The target is a helix-turn-helix protein from Micrococcales, or possibly one domain of it, and the binder is a nanobody.

Target sequence: MYSEIRLPPGEALWRSNGSAGGVVIPADGCVDLILRDGQEAVAGPSTRWLASGPDGANGSFGLRFPPGRARHLLGVDLHRVADQIVLLEDLVNRGRAMQLREAMIPLEAGPGPTSALSLIAAEVAGSSRWSEAVRRAAFEEAPAKDVSATMSGSDRSFRRRMLATFGYGYATLVRLERARRAQWLLRSGSTIAAAAAETGFADQPHLSREFRRLVGRSPAQFAASSA

Starting nanobody: QVQLQESGGGLEQPGGSLRLSCATSGVSVRNRRMGWYRQAPGKQRELVATFNVVGIADYADFVEGRFTISRDNAKNTVYLQMNGLRPEDTAVYYCHARTISRGDFQVYDYWGQGTQVTVSS

Modelled complex:
């Protein structure tokens, strides 16, 4: 019922049919543009797990942006919509809402080499260098002080730019990246102990606390539901 | 339960001023689509002013710079400052809030009971 295709810039085009809702969705720090029953919505960057809504009558369709990739496309400080779902028309001006709606409608039928994808790719490329460097630093768990000195020159300016670009702070990004890697390891058949050791959690209890907070399930529950 | 309660309407002379208030409970006015609409007798309800989710204001063309929408997040209240009042501004003014449910993606529109503004001719 759920499927997704990775687009060349790194965004994911996804589709869901027949869900009654209530599915636990892990926090991923990503922004989604969602088309459902003729309505366009933005799911702001998620920093907490959530229960999904039901699918539309003809299914639900969305475009997911990796952390830090959607700010220029939407033209808003993403902190303002973190952990929220809002209508696209209530977030961006009318011209932008129409532009994004027109880009999404052809993608509903399936991705193709279209000018709509070129528009999205151009917007993302123009704003991605800084955010990709920050994501790399978070994946490596670089200390926040070192990243702020390198990327912005002061802790205050770095925090401000993080909130605008990602919708959350650097420490949250580190936790989200760590949890994402642990999820991948568990889906790939790693033991809970191995996943904790390989992803920088102090121990299994630490992994379990973070999983309940960010993923909405224990590591054991998550591993069982995925396979 | 979301509740919107308007106040501040009344009778005014042309060129006068009124400040409408919308006390809101059940939802925060912060980071939310909020607005003022009006309805004259025999006419459809029409938009006057809005805040979008990020606090950008937009106004109907007939406002012509005379009205200002604002909010006080601490008091959870939205205002409409109305200056340069004209007889054509005579209407019931309604506060509006829009929510979208995370659980079902349903859009809910909430309205106050309205406050009468009358501008003598």
């Amino acid at each position: 019922m759920y499927s997704e295709i990775r687009l060349p810039p790194g965004e994911a085009l996804w589709r869901s049919n027949g869900s009654a809702g209530g599915v636990v969705i892990p926090a991923d720090g990503c922004v989604d543009l969602i088309l459902r029953d003729g309505q366009e919505a933005v799911a702001g960057p998620s920093t907490r797990w959530l229960a999904s809504g039901p699918d539309g009558a003809n299914g639900s369709f969305g475009l997911r942006f990796p952390p830090g990739r959607a700010r220029h496309l939407l033209g808003v400080d993403l902190h303002r919509v973190a952990d929220q779902i809002v209508l696209l028309e209530d977030l961006v001006n009318r011209g932008r809402a129409m532009q994004l709606r027109e880009a999404m409608i052809p993608l509903e039928a399936g991705p193709g080499p279209t000018s709509a994808l070129s528009l999205i790719a151009a917007e993302v490329a123009g704003s991605s260098r800084w955010s990709e460097a920050v994501r790399r630093a978070a994946f490596e768990e670089a200390p926040a002080k070192d990243v702020s000195a390198t990327m912005s020159g002061s802790d205050r300016s770095f925090r401000r730019r993080m909130l605008a670009t990602f919708g959350y702070g650097y420490a949250t990004l580190v936790r989200l990246e760590r949890a994402r890697r642990a999820q991948w390891l568990l889906r790939s058949g790693s033991t809970i102990a191995a996943a904790a050791a390989e992803t920088g959690f102090a121990d299994q209890p630490h992994l379990s606390r973070e999983f309940r907070r960010l993923v909405g399930r224990s590591p054991a529950q998550f591993a069982a539901s995925s396979a | 339960q979301v509740q919107l309660q308007e106040s501040g309407g009344g009778l005014e002379q042309p060129g006068g001023s009124l400040r409408l208030s919308c006390a809101t409970s059940g939802v925060s006015v912060r980071n939310r689509r909020m607005g003022w609409y009006r309805q004259a007798p025999g006419k459809q309800r029409e938009l006057v002013a809005t805040f979008n989710v990020v606090g950008i204001a937009d106004y109907a063309d007939f406002v012509e710079g005379r009205f200002t929408i604002s909010r006080d997040n601490a008091k959870n209240t939205v205002y409409l400052q109305m200056n340069g009042l004209r007889p054509e501004d005579t209407a019931v003014y309604y506060c509006h809030a829009r929510t979208i449910s995370r659980g079902d993606f349903q859009v809910y529109d909430y309205w106050g009971q309205g406050t009468q503004v009358t501008v003598s001719s």

The site centres on a target strand, I85 to L87, with R80 in a helix on one side and the acidic E89 and D90 on the other. Nearby strands and a loop contribute R36, A41 and G53. Numbering runs sequentially along each chain, without an antibody scheme.

All structures and binding outcomes here come from a prediction model, with nothing measured in the lab. Each candidate changes the nanobody and is compared with the reference, the best design so far.

## Candidate 1: V54Y

In CDR2, V54 rests against target V76 and R80 and hydrogen-bonds to R80 through its backbone. What happens with tyrosine here?

Result: Predicted affinity decreases sharply. The model cannot place the nanobody with confidence, which suggests too little room for an aromatic ring.

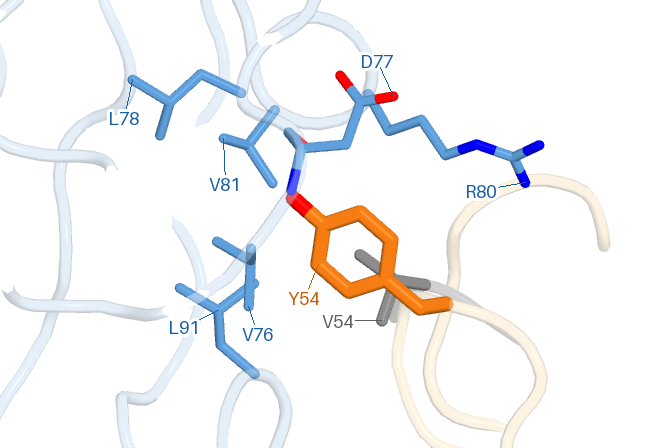
V54Y near target V76, R80 and L91, with the old side chain gray, the new one orange and target residues blue. Each close-up shows one of several predicted models, with close polar atoms joined by dashes; a bond that most other predictions lack is treated as absent in the text.

## Candidate 2: R102E + V107W

In CDR3, R102 touches target L50 and I85 and hydrogen-bonds to the D83 backbone, close to the like-charged R48. V107 sits on target L87. How does a charge reversal plus a larger side chain fare?

Result: The predicted effect is negative. W107 spreads across target I85 to L87, but E102 makes no lasting contact and the nanobody shifts. Either the lost arginine contacts or the added bulk could be responsible.

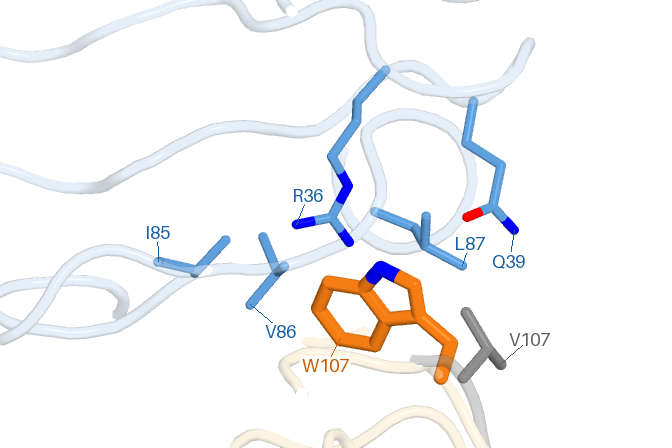
V107W beside target I85, V86 and L87.

## Candidate 3: R30W

R30, in CDR1, has no consistent contact with the target. What does tryptophan do in its place?

Result: Predicted affinity increases, and this becomes the reference. W30 lies against target H79 and R80, with a backbone hydrogen bond to R80, while binder N31 trades its bond to R80 for one to Q84. A broad ring probably suits these flat side chains better than another positive charge does.

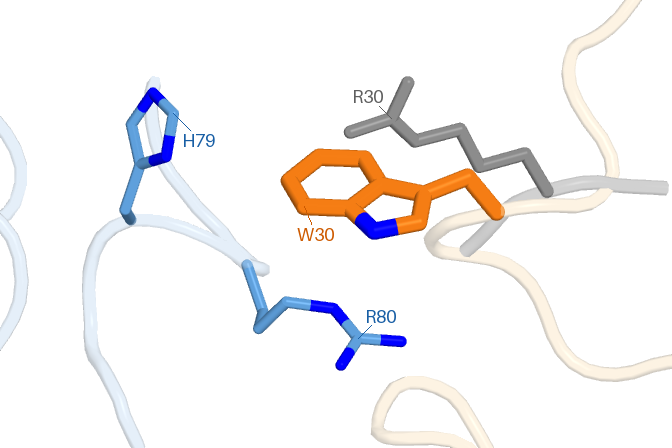
R30W with target H79 and R80.

## Candidate 4: R98Q

R98, in CDR3, forms salt bridges with target E89 and D90 and leans on L87. What if it becomes a neutral glutamine?

Result: The candidate is much less likely to bind, by the model. Q98 only grazes target D90, and binder N52 and V53 lose contacts with D90 and L91. The charge pairing appears to steady the neighbouring CDR2 as well.

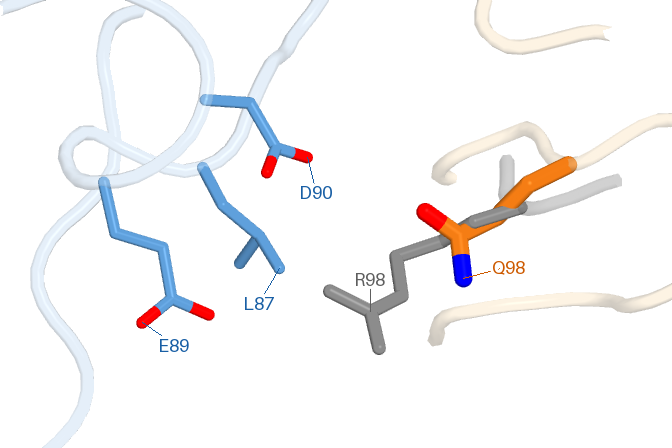
R98Q with target L87, E89 and D90.

## Candidate 5: F105Y

F105, in CDR3, contacts target I34, R36 and I85. What difference does an added hydroxyl make?

Result: The change is predicted to be beneficial and joins R30W in the reference. Y105 keeps target R36 and I85, leaves I34, and meets G53, hydrogen-bonding to its backbone. A ring with a polar tip seems to suit this border between hydrophobic surface and exposed backbone.

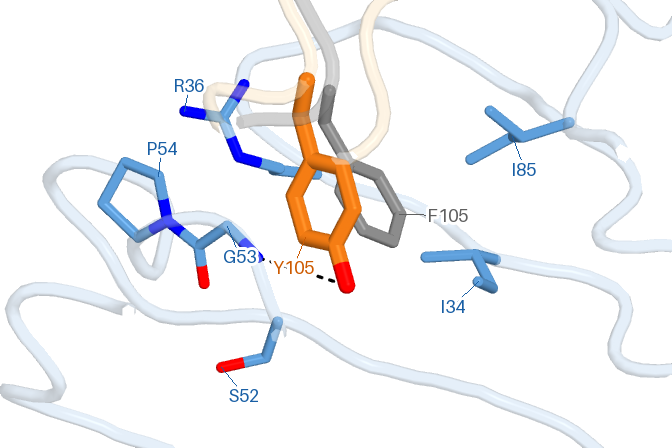
F105Y among target I34, R36, G53 and I85.

## Candidate 6: W30Q + I100W

W30 lies on target H79 and R80, while I100 in CDR3 covers I85, V86 and L87. What follows from removing tryptophan at one position and adding it at the other?

Result: The predicted effect is strongly negative, with no reliable binding arrangement. Losing the ring at 30 and crowding the strand at 100 are both plausible causes.

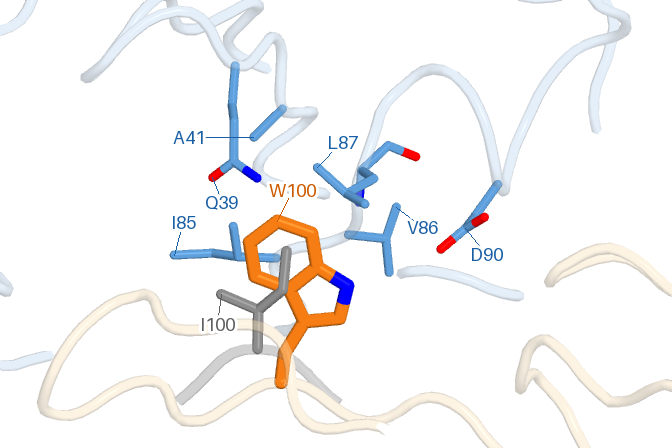
I100W near target A41, I85, V86 and L87.

## Candidate 7: R33A + D104S

R33, in CDR1, makes a salt bridge with target D90. D104, in CDR3, only brushes target R36, G53 and P54. How does the design respond to losing both charges?

Result: Predicted affinity decreases. A33 still touches D90 but cannot pair with its charge, S104 stays peripheral, and binder Y105 loses its hydrogen bond. The missing salt bridge is the likelier cause, though neither change is tried alone.

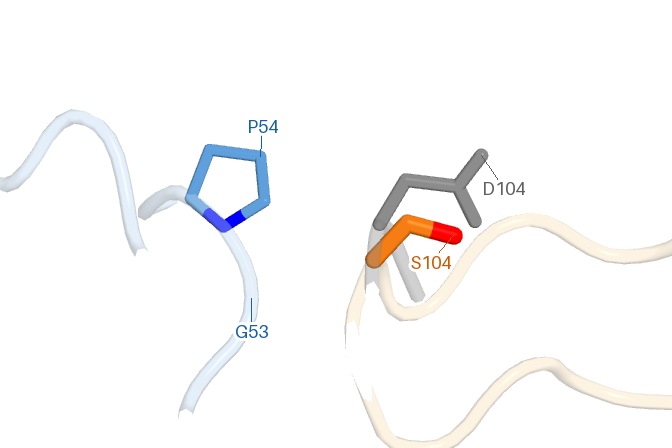
D104S near target G53 and P54.

## Candidate 8: R98T + I100D

R98 pairs with target E89 and D90, and I100 covers the strand from I85 to L87. What do threonine and aspartate do here?

Result: The pair is predicted to be highly deleterious, and the model finds no convincing complex. Removing R98 is already costly alone, and aspartate probably adds a charge where the surface is hydrophobic.

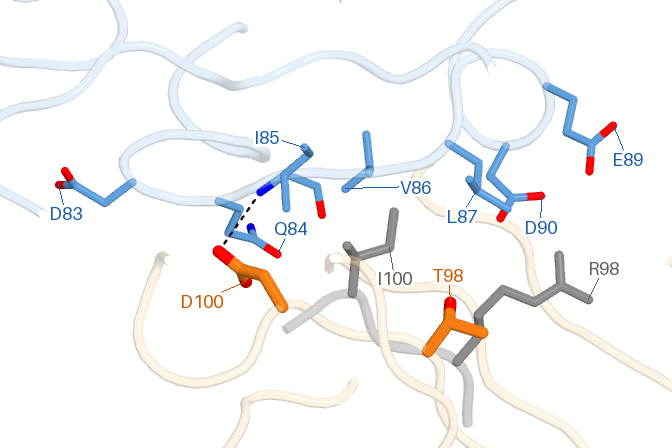
R98T + I100D along target I85 to L87, E89 and D90.

## Candidate 9: V54L + R98F

V54 sits against target V76 and R80, and R98 meets L87, E89 and D90. What is the effect of leucine and phenylalanine?

Result: Binding becomes far less likely, by the model, which again gives no trustworthy placement. Phenylalanine cannot form salt bridges, and that may be explanation enough, so leucine's own effect is unknown.

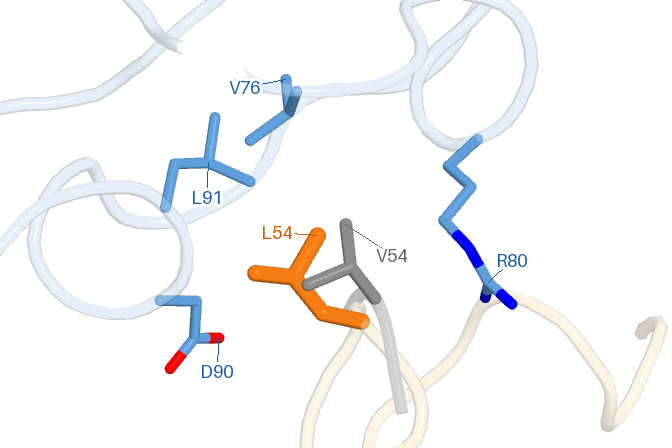
V54L near target V76, R80 and L91.

## Candidate 10: Y105T

Y105 contacts target R36, G53 and I85 and bonds to the G53 backbone. How does a smaller hydroxyl-bearing residue compare?

Result: The predicted effect is negative. T105 hydrogen-bonds to target R36 but gives up the ring's packing. A hydroxyl alone apparently cannot replace tyrosine's reach and surface.

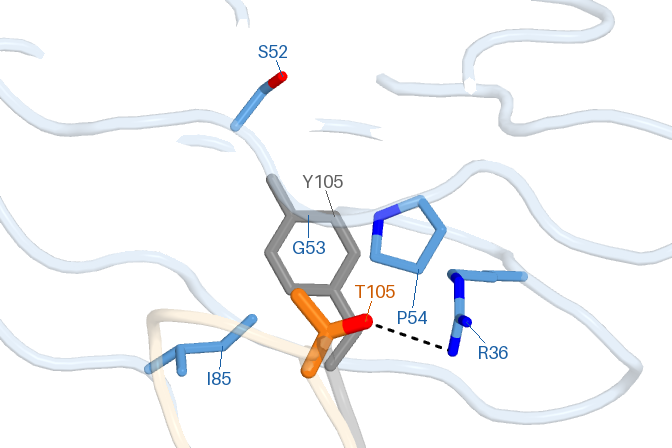
Y105T with target R36, G53 and I85.

## Candidate 11: N52Y + Y105F

N52, in CDR2, makes only glancing contact with target D90 and L91, while Y105 bonds to the G53 backbone. What happens when 52 becomes tyrosine and 105 returns to phenylalanine?

Result: Predicted affinity falls. Y52 settles on target D90, V92 and N93, but F105 leaves G53, and binder W30 and N31 lose hydrogen bonds. Undoing F105Y may account for the drop, leaving Y52's contribution unclear.

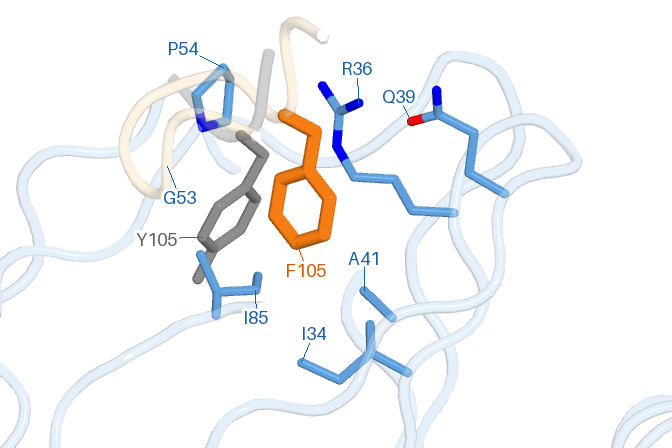
Y105F among target I34, R36, G53 and I85.

## Candidate 12: I56R

I56, in CDR2, has no persistent target contact. What does a long, charged arginine do there?

Result: The change is predicted to be neutral and is not kept. R56 just skims target V92 and N93, so this position probably lies too far out to matter much.

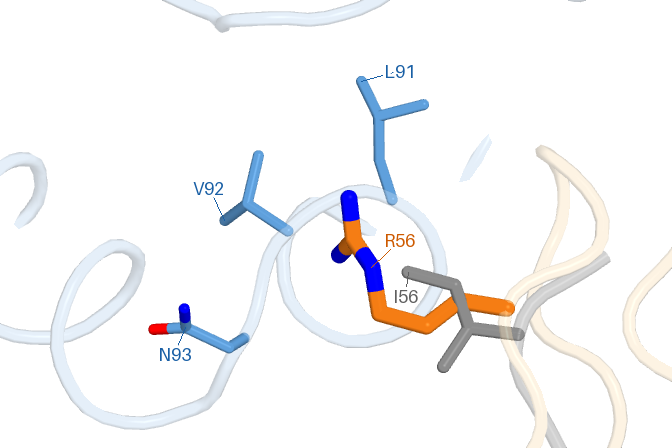
I56R near target L91, V92 and N93.

## Candidate 13: V54A + I100M

V54 touches target V76 and R80, and I100 rests on I85 to L87. How do a smaller residue at 54 and a more flexible one at 100 fare?

Result: The predicted effect is positive, and both changes enter the reference. A54 keeps target V76 and the backbone bond to R80, while M100 covers the strand and also reaches A41. Alanine may ease a tight fit and methionine may fill space better, but their effects cannot be separated. Binder Y105 loses its hydrogen bond, so that bond seems dispensable.

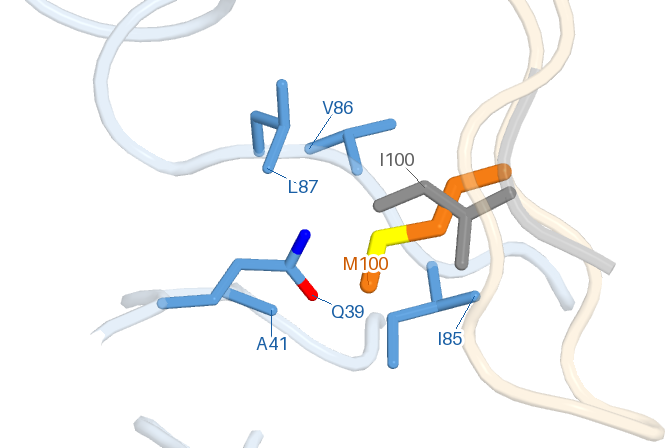
I100M with target A41, I85, V86 and L87.

## Candidate 14: G103A

G103, in CDR3, lightly brushes target A51 to P54. Does an added methyl group matter?

Result: Predicted affinity is essentially unchanged, and the reference stays. A103 remains in marginal contact with target S52 to P54, apparently neither filling a pocket nor clashing.

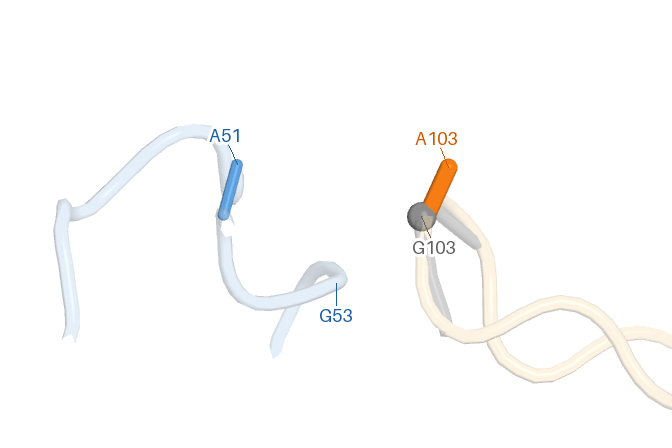
G103A near target A51 and G53.

## Candidate 15: V53L + S101T

V53, in CDR2, nestles against target V86, D90 and L91, with a hydrogen bond between its backbone and that of D90. S101, in CDR3, hardly reaches target I85. What if both grow slightly?

Result: The candidate is less likely to bind, by the model. L53 keeps valine's contacts and adds a backbone bond to target R80, while T101 stays peripheral. These contacts do not explain the decline.

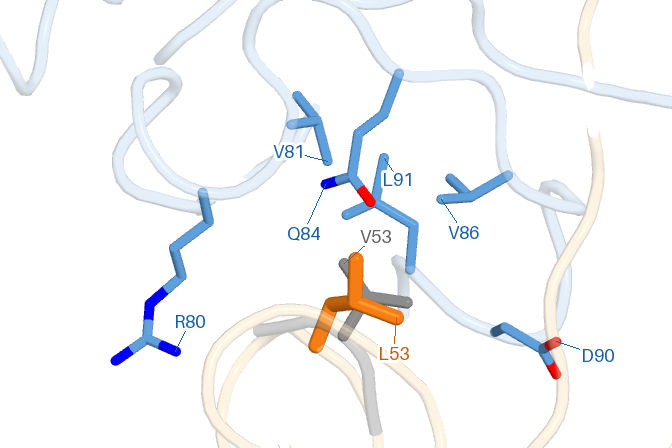
V53L among target R80, V86, D90 and L91.

## Candidate 16: V53A + Y105I

V53 contacts target V86, D90 and L91, and Y105 now spans R36, G53, P54 and I85. What do alanine and isoleucine do in their places?

Result: Predicted affinity decreases steeply. A53 keeps its backbone bond to target D90 and gains one to R80, but packs only against V86. I105 no longer reaches target G53 or P54. Thinner packing at both positions probably contributes.

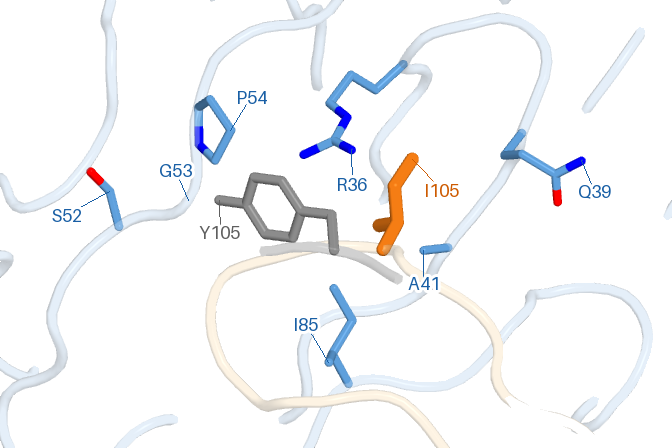
Y105I with target R36, G53, P54 and I85.

## What the predictions favor

The best design is candidate 13, carrying R30W + V54A + I100M + F105Y. It is predicted to bind much better than the start, with a confidently modelled interface.

Final nanobody: QVQLQESGGGLEQPGGSLRLSCATSGVSVWNRRMGWYRQAPGKQRELVATFNVAGIADYADFVEGRFTISRDNAKNTVYLQMNGLRPEDTAVYYCHARTMSRGDYQVYDYWGQGTQVTVSS

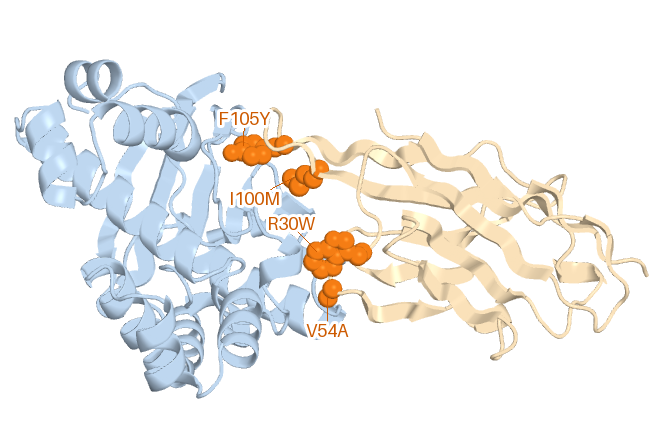
The final complex, with the target pale blue, the binder pale orange and side chains that differ from the start shown as orange spheres.

The predictions favor positive charge facing target E89 and D90. Arginine at binder position 98 has the clearest support, and R33 probably helps too. They also favor aromatic rings at the flanks: tryptophan at 30 against target H79 and R80, and tyrosine at 105 between target R36, I85 and the G53 loop.

Between these, the model prefers modest hydrophobic side chains: valine at 53 against target V86 and L91, alanine at 54 beside V76, and methionine at 100 over the I85 to L87 strand, the last two supported only as a pair. R102 and V107 are worth keeping, while the changes tried at 56 and 103 make little difference.

The changes to avoid, by these predictions, are removing R98, putting tyrosine at 54 and dropping the ring at 105. Tryptophan or aspartate at 100 and resizing V53 also look unfavorable, though each appears only alongside another change.